Scientist: The surface this minibinder covers is a stretch of sheet, with neighbouring loops and a little helix, on an Imm1 family immunity protein from an unclassified Streptomyces.

The target sequence, possibly one domain of the protein: MTIRGLEVQFRPEHTEIPARLDSEDDVDAFIDALLSGQHDRSCAVVYSLDRPMMPSGYWDHELSVGVDRVAQVGALTLAVDDGYVSKGQMDRGIGEYTLLGHVREFMPGSEIPIDLVREAVKEFLVSGGQIPMCIEWQTEEF

The starting binder: MSKEELYKIAKKVVEEFRKVYEDAKANPKKKVVAFIIFIKVDGELVEVRKVARPNGARIILSAKEPNKELVEIFRELSEANGFSFEVV

This is the structural model for those sequences.
Amino acid sequence: MTIRGLEVQFRPEHTEIPARLDSEDDVDAFIDALLSGQHDRSCAVVYSLDRPMMPSGYWDHELSVGVDRVAQVGALTLAVDDGYVSKGQMDRGIGEYTLLGHVREFMPGSEIPIDLVREAVKEFLVSGGQIPMCIEWQTEEF
Amino acid sequence: MSKEELYKIAKKVVEEFRKVYEDAKANPKKKVVAFIIFIKVDGELVEVRKVARPNGARIILSAKEPNKELVEIFRELSEANGFSFEVV
């Protein structure tokens, strides 16, 4: 089966025409671009084209991906049937990441090594938008 | 932007979210629905976060310099649909 890929938004132009990720190499380039951005802590929203669109015109899910260039960690949230946030081994308090000029907070204890962020997004891509099993998740208190 | 244009944008967003909220209430597997959209107002990207849970729904507006008419319109439409409304 051929996956359709991911749409991502992390630059202003993406709100009009989202960027596309069609391969694991594209995922690495995307994470590298986030790490190289204007802010030390940057965030993107990600949608799988292999998941259904609701009648409202919205996707049935939303993945958020935050990265911290200095600490080489990141965090993810996923809303798909319940709310999830990544579960890490260390607690640096609330993580504040910038999403298109807006603050996105990630709960304490959500940060994981950047290599696991890459692996999780790659799994999200190749599974057709299923919850990545390569990392631990905890319930998100939205 | 004119008040009429702001109203049309906000109305569309709130009405679409009301449909999402009703679908979520009808589906016992949907414990939370959360998503973000960006709308462009006077050259600024305004973030609209929408969160629905079985016990209530909220709309959260984020902008560096929020347009006061847009905020008032979103508040009125949100409250009319039973949603809480915040500006951050």
């Amino acid at each position: 089966m051929t996956i359709r890929g991911l749409e991502v938004q992390f630059r202003p132009e993406h709100t009009e025409i989202p960027a596309r990720l069609d391969s694991e190499d594209d995922v690495d380039a995307f994470i590298d671009a986030l790490l190289s951005g204007q802010h030390d802590r940057s965030c993107a929203v990600v949608y799988s084209l292999d998941r259904p669109m609701m009648p409202s015109g919205y996707w049935d899910h939303e993945l958020s991906v935050g990265v911290d260039r200095v600490a080489q960690v990141g965090a993810l949230t996923l809303a798909v049937d319940d709310g999830y946030v990544s579960k890490g081994q260390m607690d640096r308090g609330i993580g504040e990441y910038t999403l298109l000029g807006h603050v996105r907070e990630f709960m304490p204890g959500s940060e994981i090594p950047i290599d696991l962020v890459r692996e999780a997004v790659k799994e999200f891509l190749v599974s057709g938008g299923q919850i990545p099993m390569c990392i631990e998740w905890q319930t998100e208190e939205f | 932007m004119s008040k009429e244009e702001l109203y049309k944008i906000a109305k569309k967003v709130v009405e679409e979210f009301r449909k999402v909220y009703e679908d979520a209430k009808a589906n016992p597997k949907k414990k939370v629905v959360a998503f973000i959209i960006f709308i462009k107002v006077d050259g600024e990207l305004v973030e609209v976060r929408k969160v629905a849970r079985p016990n209530g729904a909220r709309i959260i507006l984020s902008a560096k310099e929020p347009n006061k008419e847009l905020v008032e319109i979103f508040r009125e439409l949100s409250e009319a649909n039973g949603f809480s409304f915040e500006v951050v």

Colleague: Every structure and outcome here is a model's prediction of the interface, not a laboratory measurement.

Scientist: The first round is Arg58Trp. Binder Arg58, on the third strand, hydrogen-bonds to the backbone of target Phe142. Is weaker binding predicted than for the starting design?

Colleague: Yes, weaker binding is predicted. The tryptophan finds no stable partner, and target Phe142 trades its contact with binder Ala34 for one with Arg53. The rigid ring probably cannot reach the backbone as flexible arginine does.

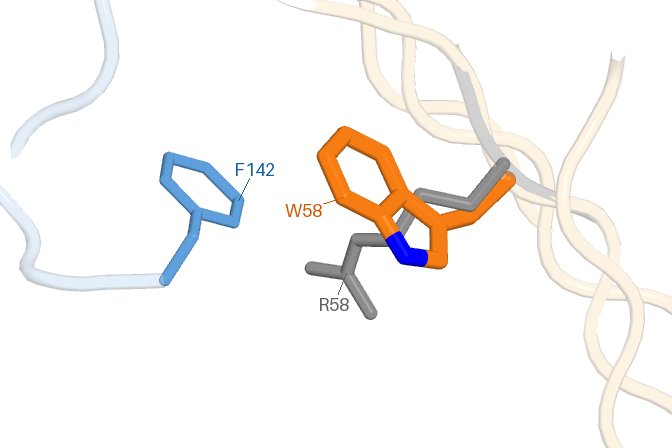
Arg58Trp near target Phe142, with the old side chain gray, the new one orange and target residues blue. Each close-up shows one of several predicted models, with close polar atoms joined by dashes; the discussion ignores those that don't recur across predictions.

Scientist: Next is Phe38Ser, on the first strand. The phenylalanine rests against target Thr15, Leu99, Leu100 and His102. Would this variant be expected to bind less well?

Colleague: Yes, far less well in the prediction. The model cannot place the binder with confidence. A small, polar serine presumably leaves that largely hydrophobic patch uncovered.

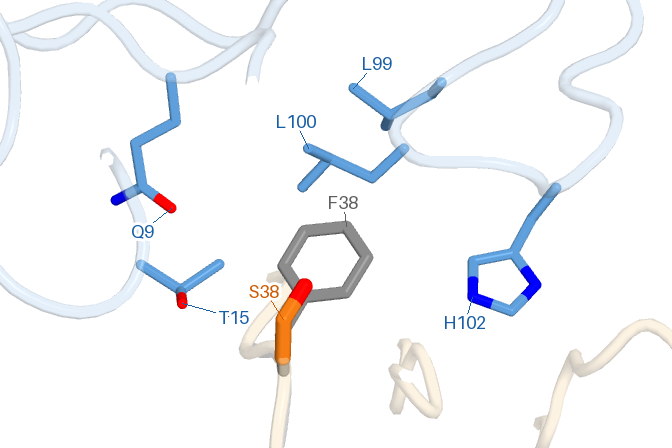
Phe38Ser with target Thr15, Leu99, Leu100 and His102.

Scientist: On the same strand, Ala34 touches target Phe142, and the backbone of Ile36 hydrogen-bonds to target Glu62. Do Ala34Arg and Ile36Pro together reduce computed affinity?

Colleague: Yes, predicted affinity falls sharply, and again no reliable binding arrangement emerges. Proline lacks a backbone NH and disrupts strands, while arginine brings bulk and charge. Either could be responsible.

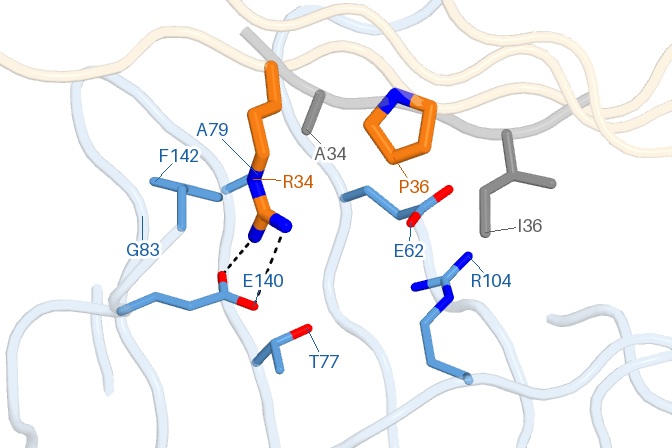
Ala34Arg and Ile36Pro with target Glu62, Ala79 and Phe142.

Scientist: Glu16, in the first helix, lies against target Tyr58 and hydrogen-bonds to it. Ala63, on the third strand, grazes target His102. With Glu16Met and Ala63Pro, should we expect improvement?

Colleague: No, expect no meaningful change. Methionine still touches the tyrosine, and the proline has no lasting contact. Binder Ser62 loses its hydrogen bond to target His102, while binder Asp23 meets target Met54. Gains and losses may cancel. The starting design remains the current lead.

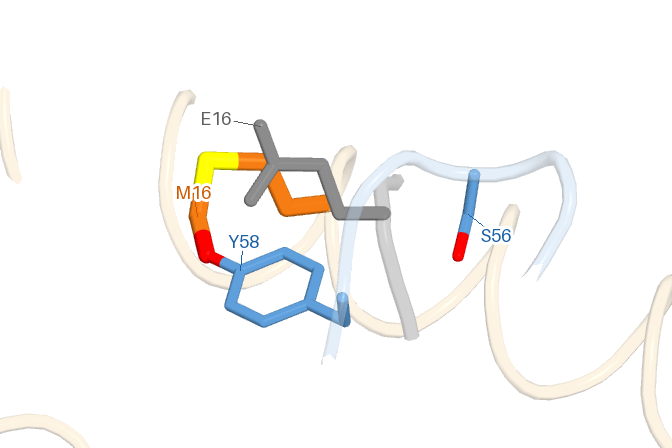
Glu16Met with target Ser56 and Tyr58.

Scientist: Judge Val46Thr, on the second strand, where the valine only brushes target His102. Does modelled binding drop?

Colleague: Yes, predicted binding drops steeply. Threonine brushes the histidine just as lightly, so the local contact doesn't explain it. Farther off, binder Glu16 loses its hydrogen bond to target Tyr58, and binder Lys30 its salt bridge to target Asp81. Perhaps the hydroxyl unsettles the binder's own fold.

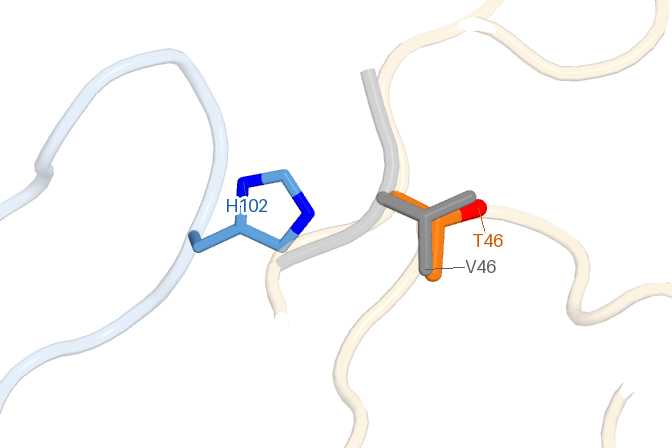
Val46Thr beside target His102.

Scientist: Now Ala34Leu, where the alanine touches target Phe142. Is weaker binding expected?

Colleague: No, better binding is expected, and this becomes the current lead. Leucine reaches target Ala79 as well as Phe142, probably filling nonpolar space that alanine leaves open. Salt bridges also appear from binder Glu47 to target Arg104 and from binder Arg53 to target Asp82.

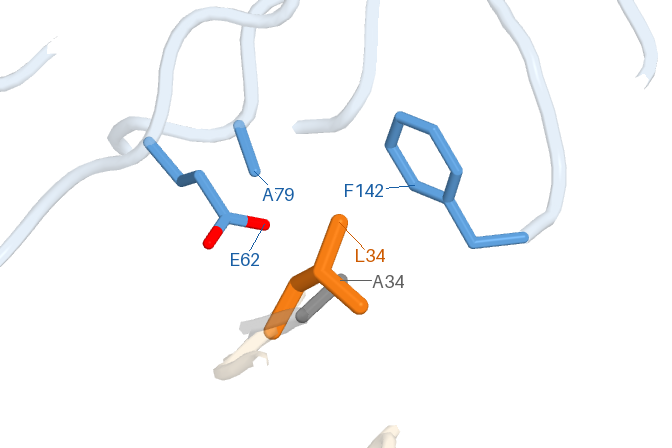
Ala34Leu with target Glu62, Ala79 and Phe142.

Scientist: Then Ala24Leu with Ser62Phe. Helical Ala24 has no consistent target contact, while Ser62, on the third strand, touches and hydrogen-bonds to target His102. Would this be predicted to bind less well than the current lead?

Colleague: Yes, it is modelled to bind less well. Leu24 stays unengaged, and Phe62 lies against the histidine, hydrogen-bonding through its backbone. Binder Phe38 loses touch with that histidine, and binder Arg53 loses its salt bridge. The new ring may crowd Phe38, though the mutations aren't separated.

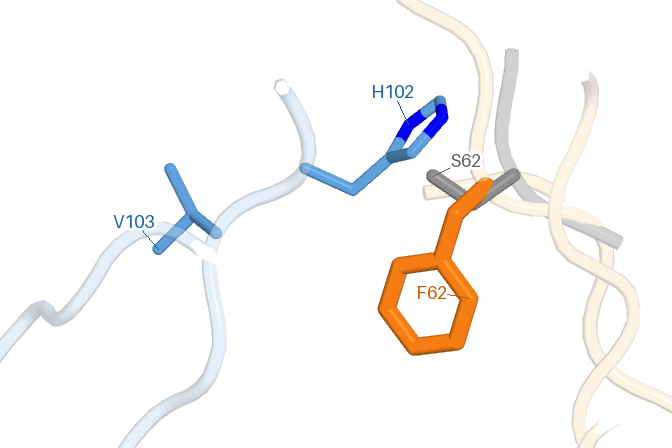
Ser62Phe with target His102 and Val103.

Scientist: Binder Glu47, on the second strand, leans on target His102 and pairs with target Arg104. Does Glu47Gln reduce predicted affinity?

Colleague: Yes, it reduces computed affinity. Glutamine keeps the histidine contact but cannot form the salt bridge, and binder Arg53's bridge to target Asp82 goes too. Since the shapes are so similar, the negative charge looks important.

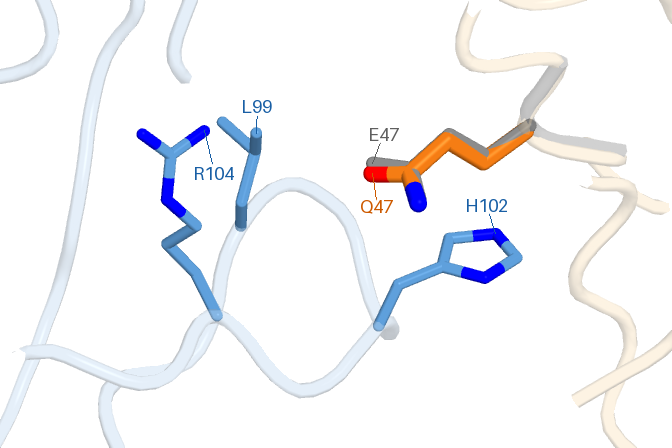
Glu47Gln with target Leu99, His102 and Arg104.

Scientist: In the current lead, Ile36 touches target Glu62 and hydrogen-bonds to it through the backbone. If we introduce Ile36Gln, should we expect improvement?

Colleague: No, expect a large decline. Glutamine contacts target Val45 instead, and the links to Glu62 are gone. A polar amide is probably costly to bury against valine.

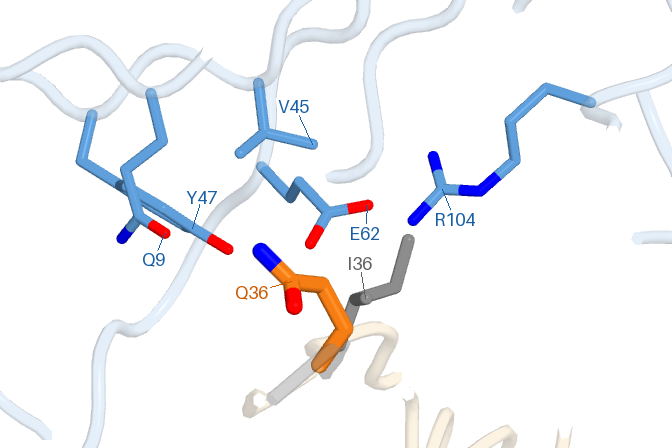
Ile36Gln with target Val45, Tyr47, Glu62 and Arg104.

Scientist: Judge Leu34Pro with Val51Ile. Leu34 touches target Ala79 and Phe142, and Val51, on the second strand, also meets Phe142. Does predicted binding drop?

Colleague: Yes, it drops in the model. Ile51 keeps its contact, while Pro34 leaves Phe142 and sits against target Asp60, His61, Glu62 and Ala79. Binder Ile36 loses its backbone hydrogen bond, and binder Arg53 its salt bridge. Proline may distort the strand, though the isoleucine could contribute.

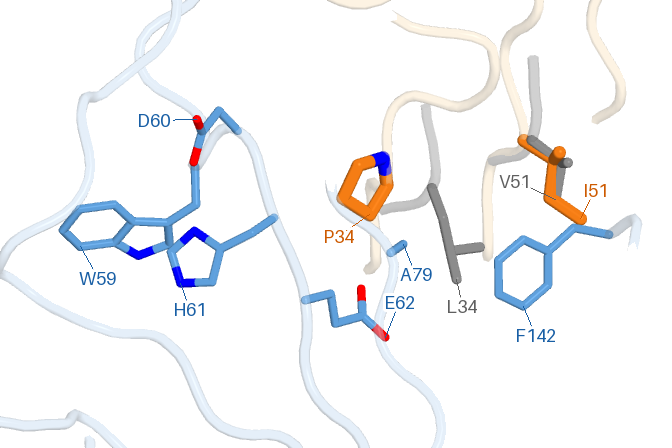
Leu34Pro and Val51Ile with target Asp60, His61, Glu62, Ala79 and Phe142.

Scientist: What about Ile36Phe, replacing the isoleucine that lies against target Glu62? Is weaker binding predicted?

Colleague: Yes, much weaker binding is predicted. The ring reaches target Val45 and Leu99, but the Glu62 links vanish. So do outlying contacts, including binder Glu16's hydrogen bond to target Tyr58 and binder Leu45's contact with target Pro12. The ring may be bulky enough to shift the whole binder.

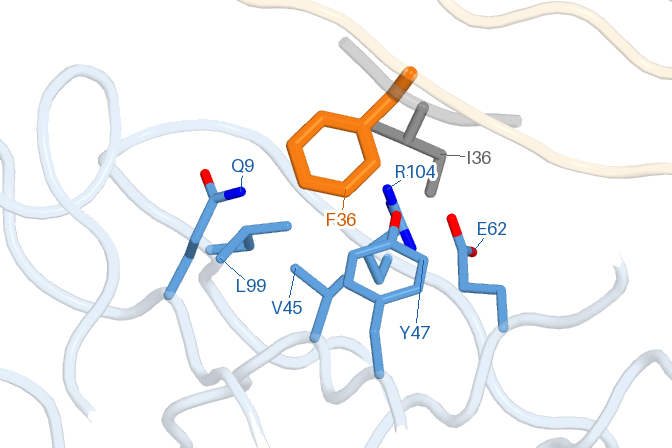
Ile36Phe with target Val45, Tyr47, Glu62 and Leu99.

Scientist: Next come Phe35Leu and Arg53Lys. Phe35, on the first strand, touches target Met54, Tyr58 and Trp59. Arg53, on the second, pairs with target Asp82 and hydrogen-bonds to the backbone of target Glu140. Would this be expected to bind less well?

Colleague: No, it is predicted to bind better, and it becomes the current lead. Leu35 keeps only Tyr58, while Lys53 hydrogen-bonds to the backbone of target Glu141 and Phe142. Binder Val32 gains contact with Phe142, and binder Ile36 loses its hold on target Glu62. A snugger fit around the target's tail might outweigh the losses, but neither mutation can be credited alone.

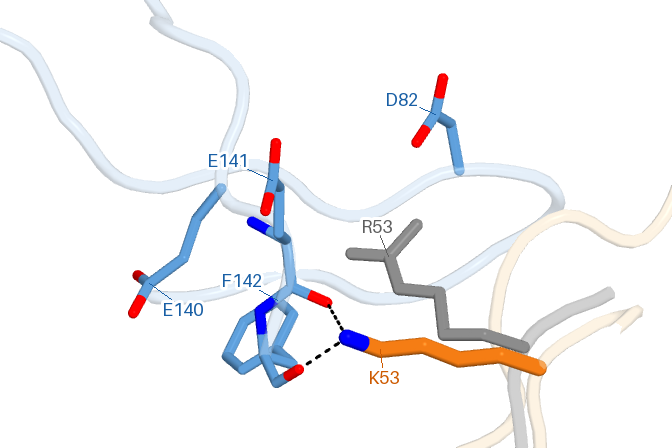
Arg53Lys with target Asp82, Glu140, Glu141 and Phe142.

Scientist: Lys30, in a binder loop, forms a salt bridge with target Asp81 and hydrogen-bonds to the backbone of target Asp60 and Val80. Does Lys30Pro reduce modelled affinity?

Colleague: Yes, predicted affinity falls. Proline makes no lasting contact, and binder Phe38 slips off target Leu99. New hydrogen bonds from binder Asp23 to target Ser56 apparently don't make up for losing a positive charge beside this acidic region.

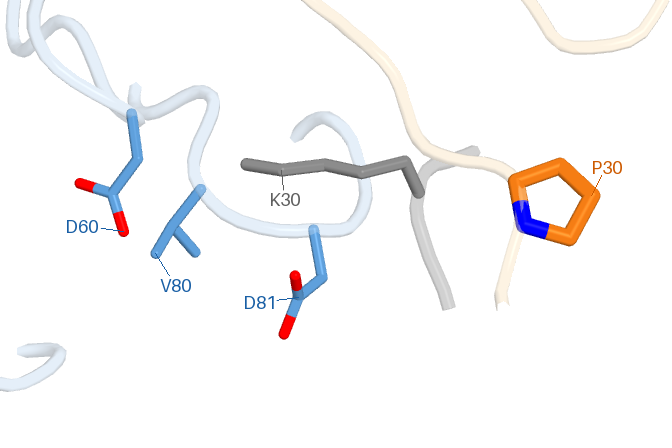
Lys30Pro with target Asp60, Val80 and Asp81.

Scientist: Val33, on the first strand, touches target Met54. Should we expect Val33Leu to improve the binder?

Colleague: No, expect about the same binding, so the current lead stays. Leucine keeps Met54 and adds target Asp60, while binder Asp23 engages target Met54 and Ser56. There seems to be room for a longer side chain, but little reward.

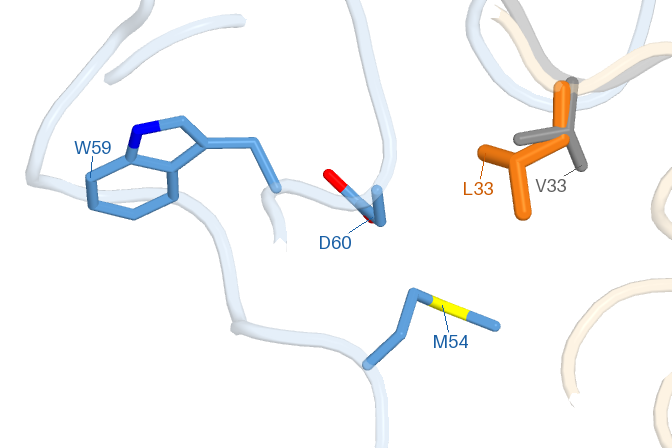
Val33Leu with target Met54, Trp59 and Asp60.

Scientist: Judge Val33Thr with Ile36Tyr. Val33 touches target Met54, and Ile36 now only skims target Val45, Tyr47, Glu62, Leu99 and Arg104. Does computed binding drop?

Colleague: Yes, modelled binding drops a long way. Threonine retains Met54 and the new tyrosine presses against target Glu62, but binder Lys30 loses its salt bridge. The result with phenylalanine suggests that a ring is too bulky at binder position 36, although the threonine may share the blame.

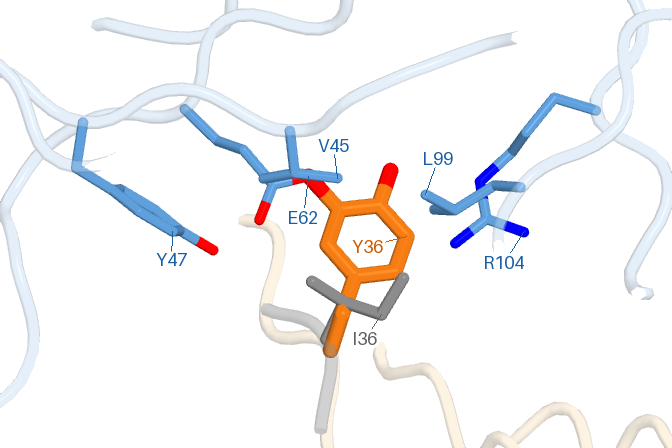
Ile36Tyr with target Val45, Tyr47, Glu62, Leu99 and Arg104.

Scientist: And Ile36Leu, replacing that same lightly engaged isoleucine? Is weaker binding expected?

Colleague: No, better binding is predicted, and it becomes the current lead. Leucine settles against target Val45. Binder Lys30 lies closer against target Asp81, though it gives up its hydrogen bonds to the target backbone. Glutamine and phenylalanine also reach Val45, so that contact alone isn't enough. Leucine probably suits the site by being nonpolar, moderate in size and branched farther from the backbone than isoleucine.

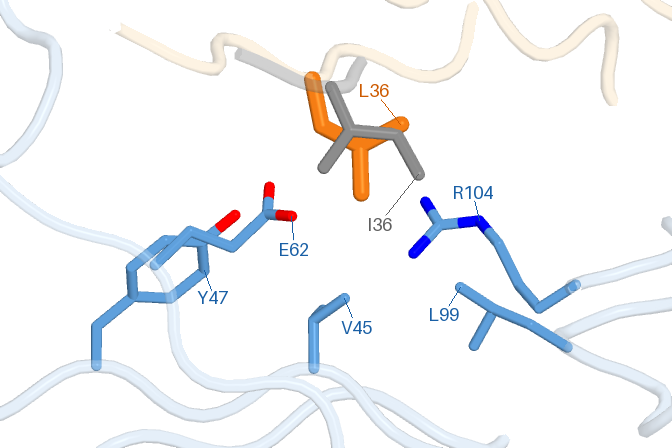
Ile36Leu with target Val45, Tyr47, Glu62, Leu99 and Arg104.

Scientist: Consider Glu47Tyr. The glutamate still touches target His102 and pairs with target Arg104. Would this variant be expected to bind less well?

Colleague: Yes, far less well by prediction. Tyrosine keeps the histidine contact but forfeits the salt bridge, and binder Val20 leaves target Met54. Binder Lys30 regains its hydrogen bonds and binder Lys40 pairs with target Glu16, without rescuing the design. As with glutamine, the missing charge is a likely cause, perhaps compounded by bulk.

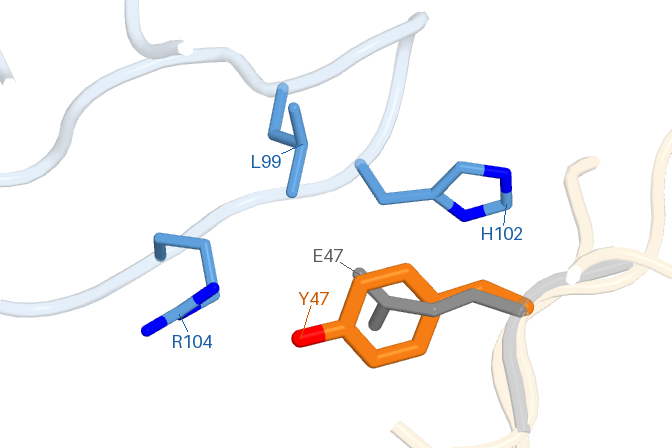
Glu47Tyr with target Leu99, His102 and Arg104.

Scientist: Which design comes out best overall?

Colleague: The one carrying Ala34Leu, Phe35Leu, Ile36Leu and Arg53Lys. Its interface is modelled with confidence, and it is predicted to bind far better than the starting design.

Its sequence: MSKEELYKIAKKVVEEFRKVYEDAKANPKKKVVLLLIFIKVDGELVEVRKVAKPNGARIILSAKEPNKELVEIFRELSEANGFSFEVV

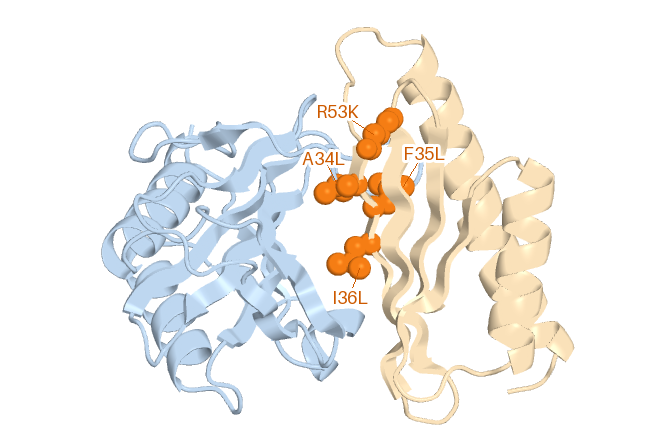
The final complex, with the target pale blue, the binder pale orange and side chains that differ from the start as orange spheres.

Scientist: So what does this target want from a binder?

Colleague: The predictions favor nonpolar side chains of well-matched size along the binder's first strand: leucine at 34 against target Ala79 and Phe142, leucine at 36 against target Val45, and phenylalanine at 38 over target Thr15, Leu99 and Leu100. Around these they favor complementary charges, with binder Lys30 facing target Asp81 and binder Glu47 facing target Arg104. Binder Leu35 against target Tyr58 and binder Lys53 at the target's tail are favored as a pair.

They also favor keeping binder Val46 and Arg58, whose replacements fare worse. The things to avoid are a ring or polar amide at binder position 36, a small polar residue at 38, loss of the charge at 30 or 47, and probably proline in the first strand. Extra contacts alone don't promise better predicted binding, because size, polarity and charge also have to suit the site.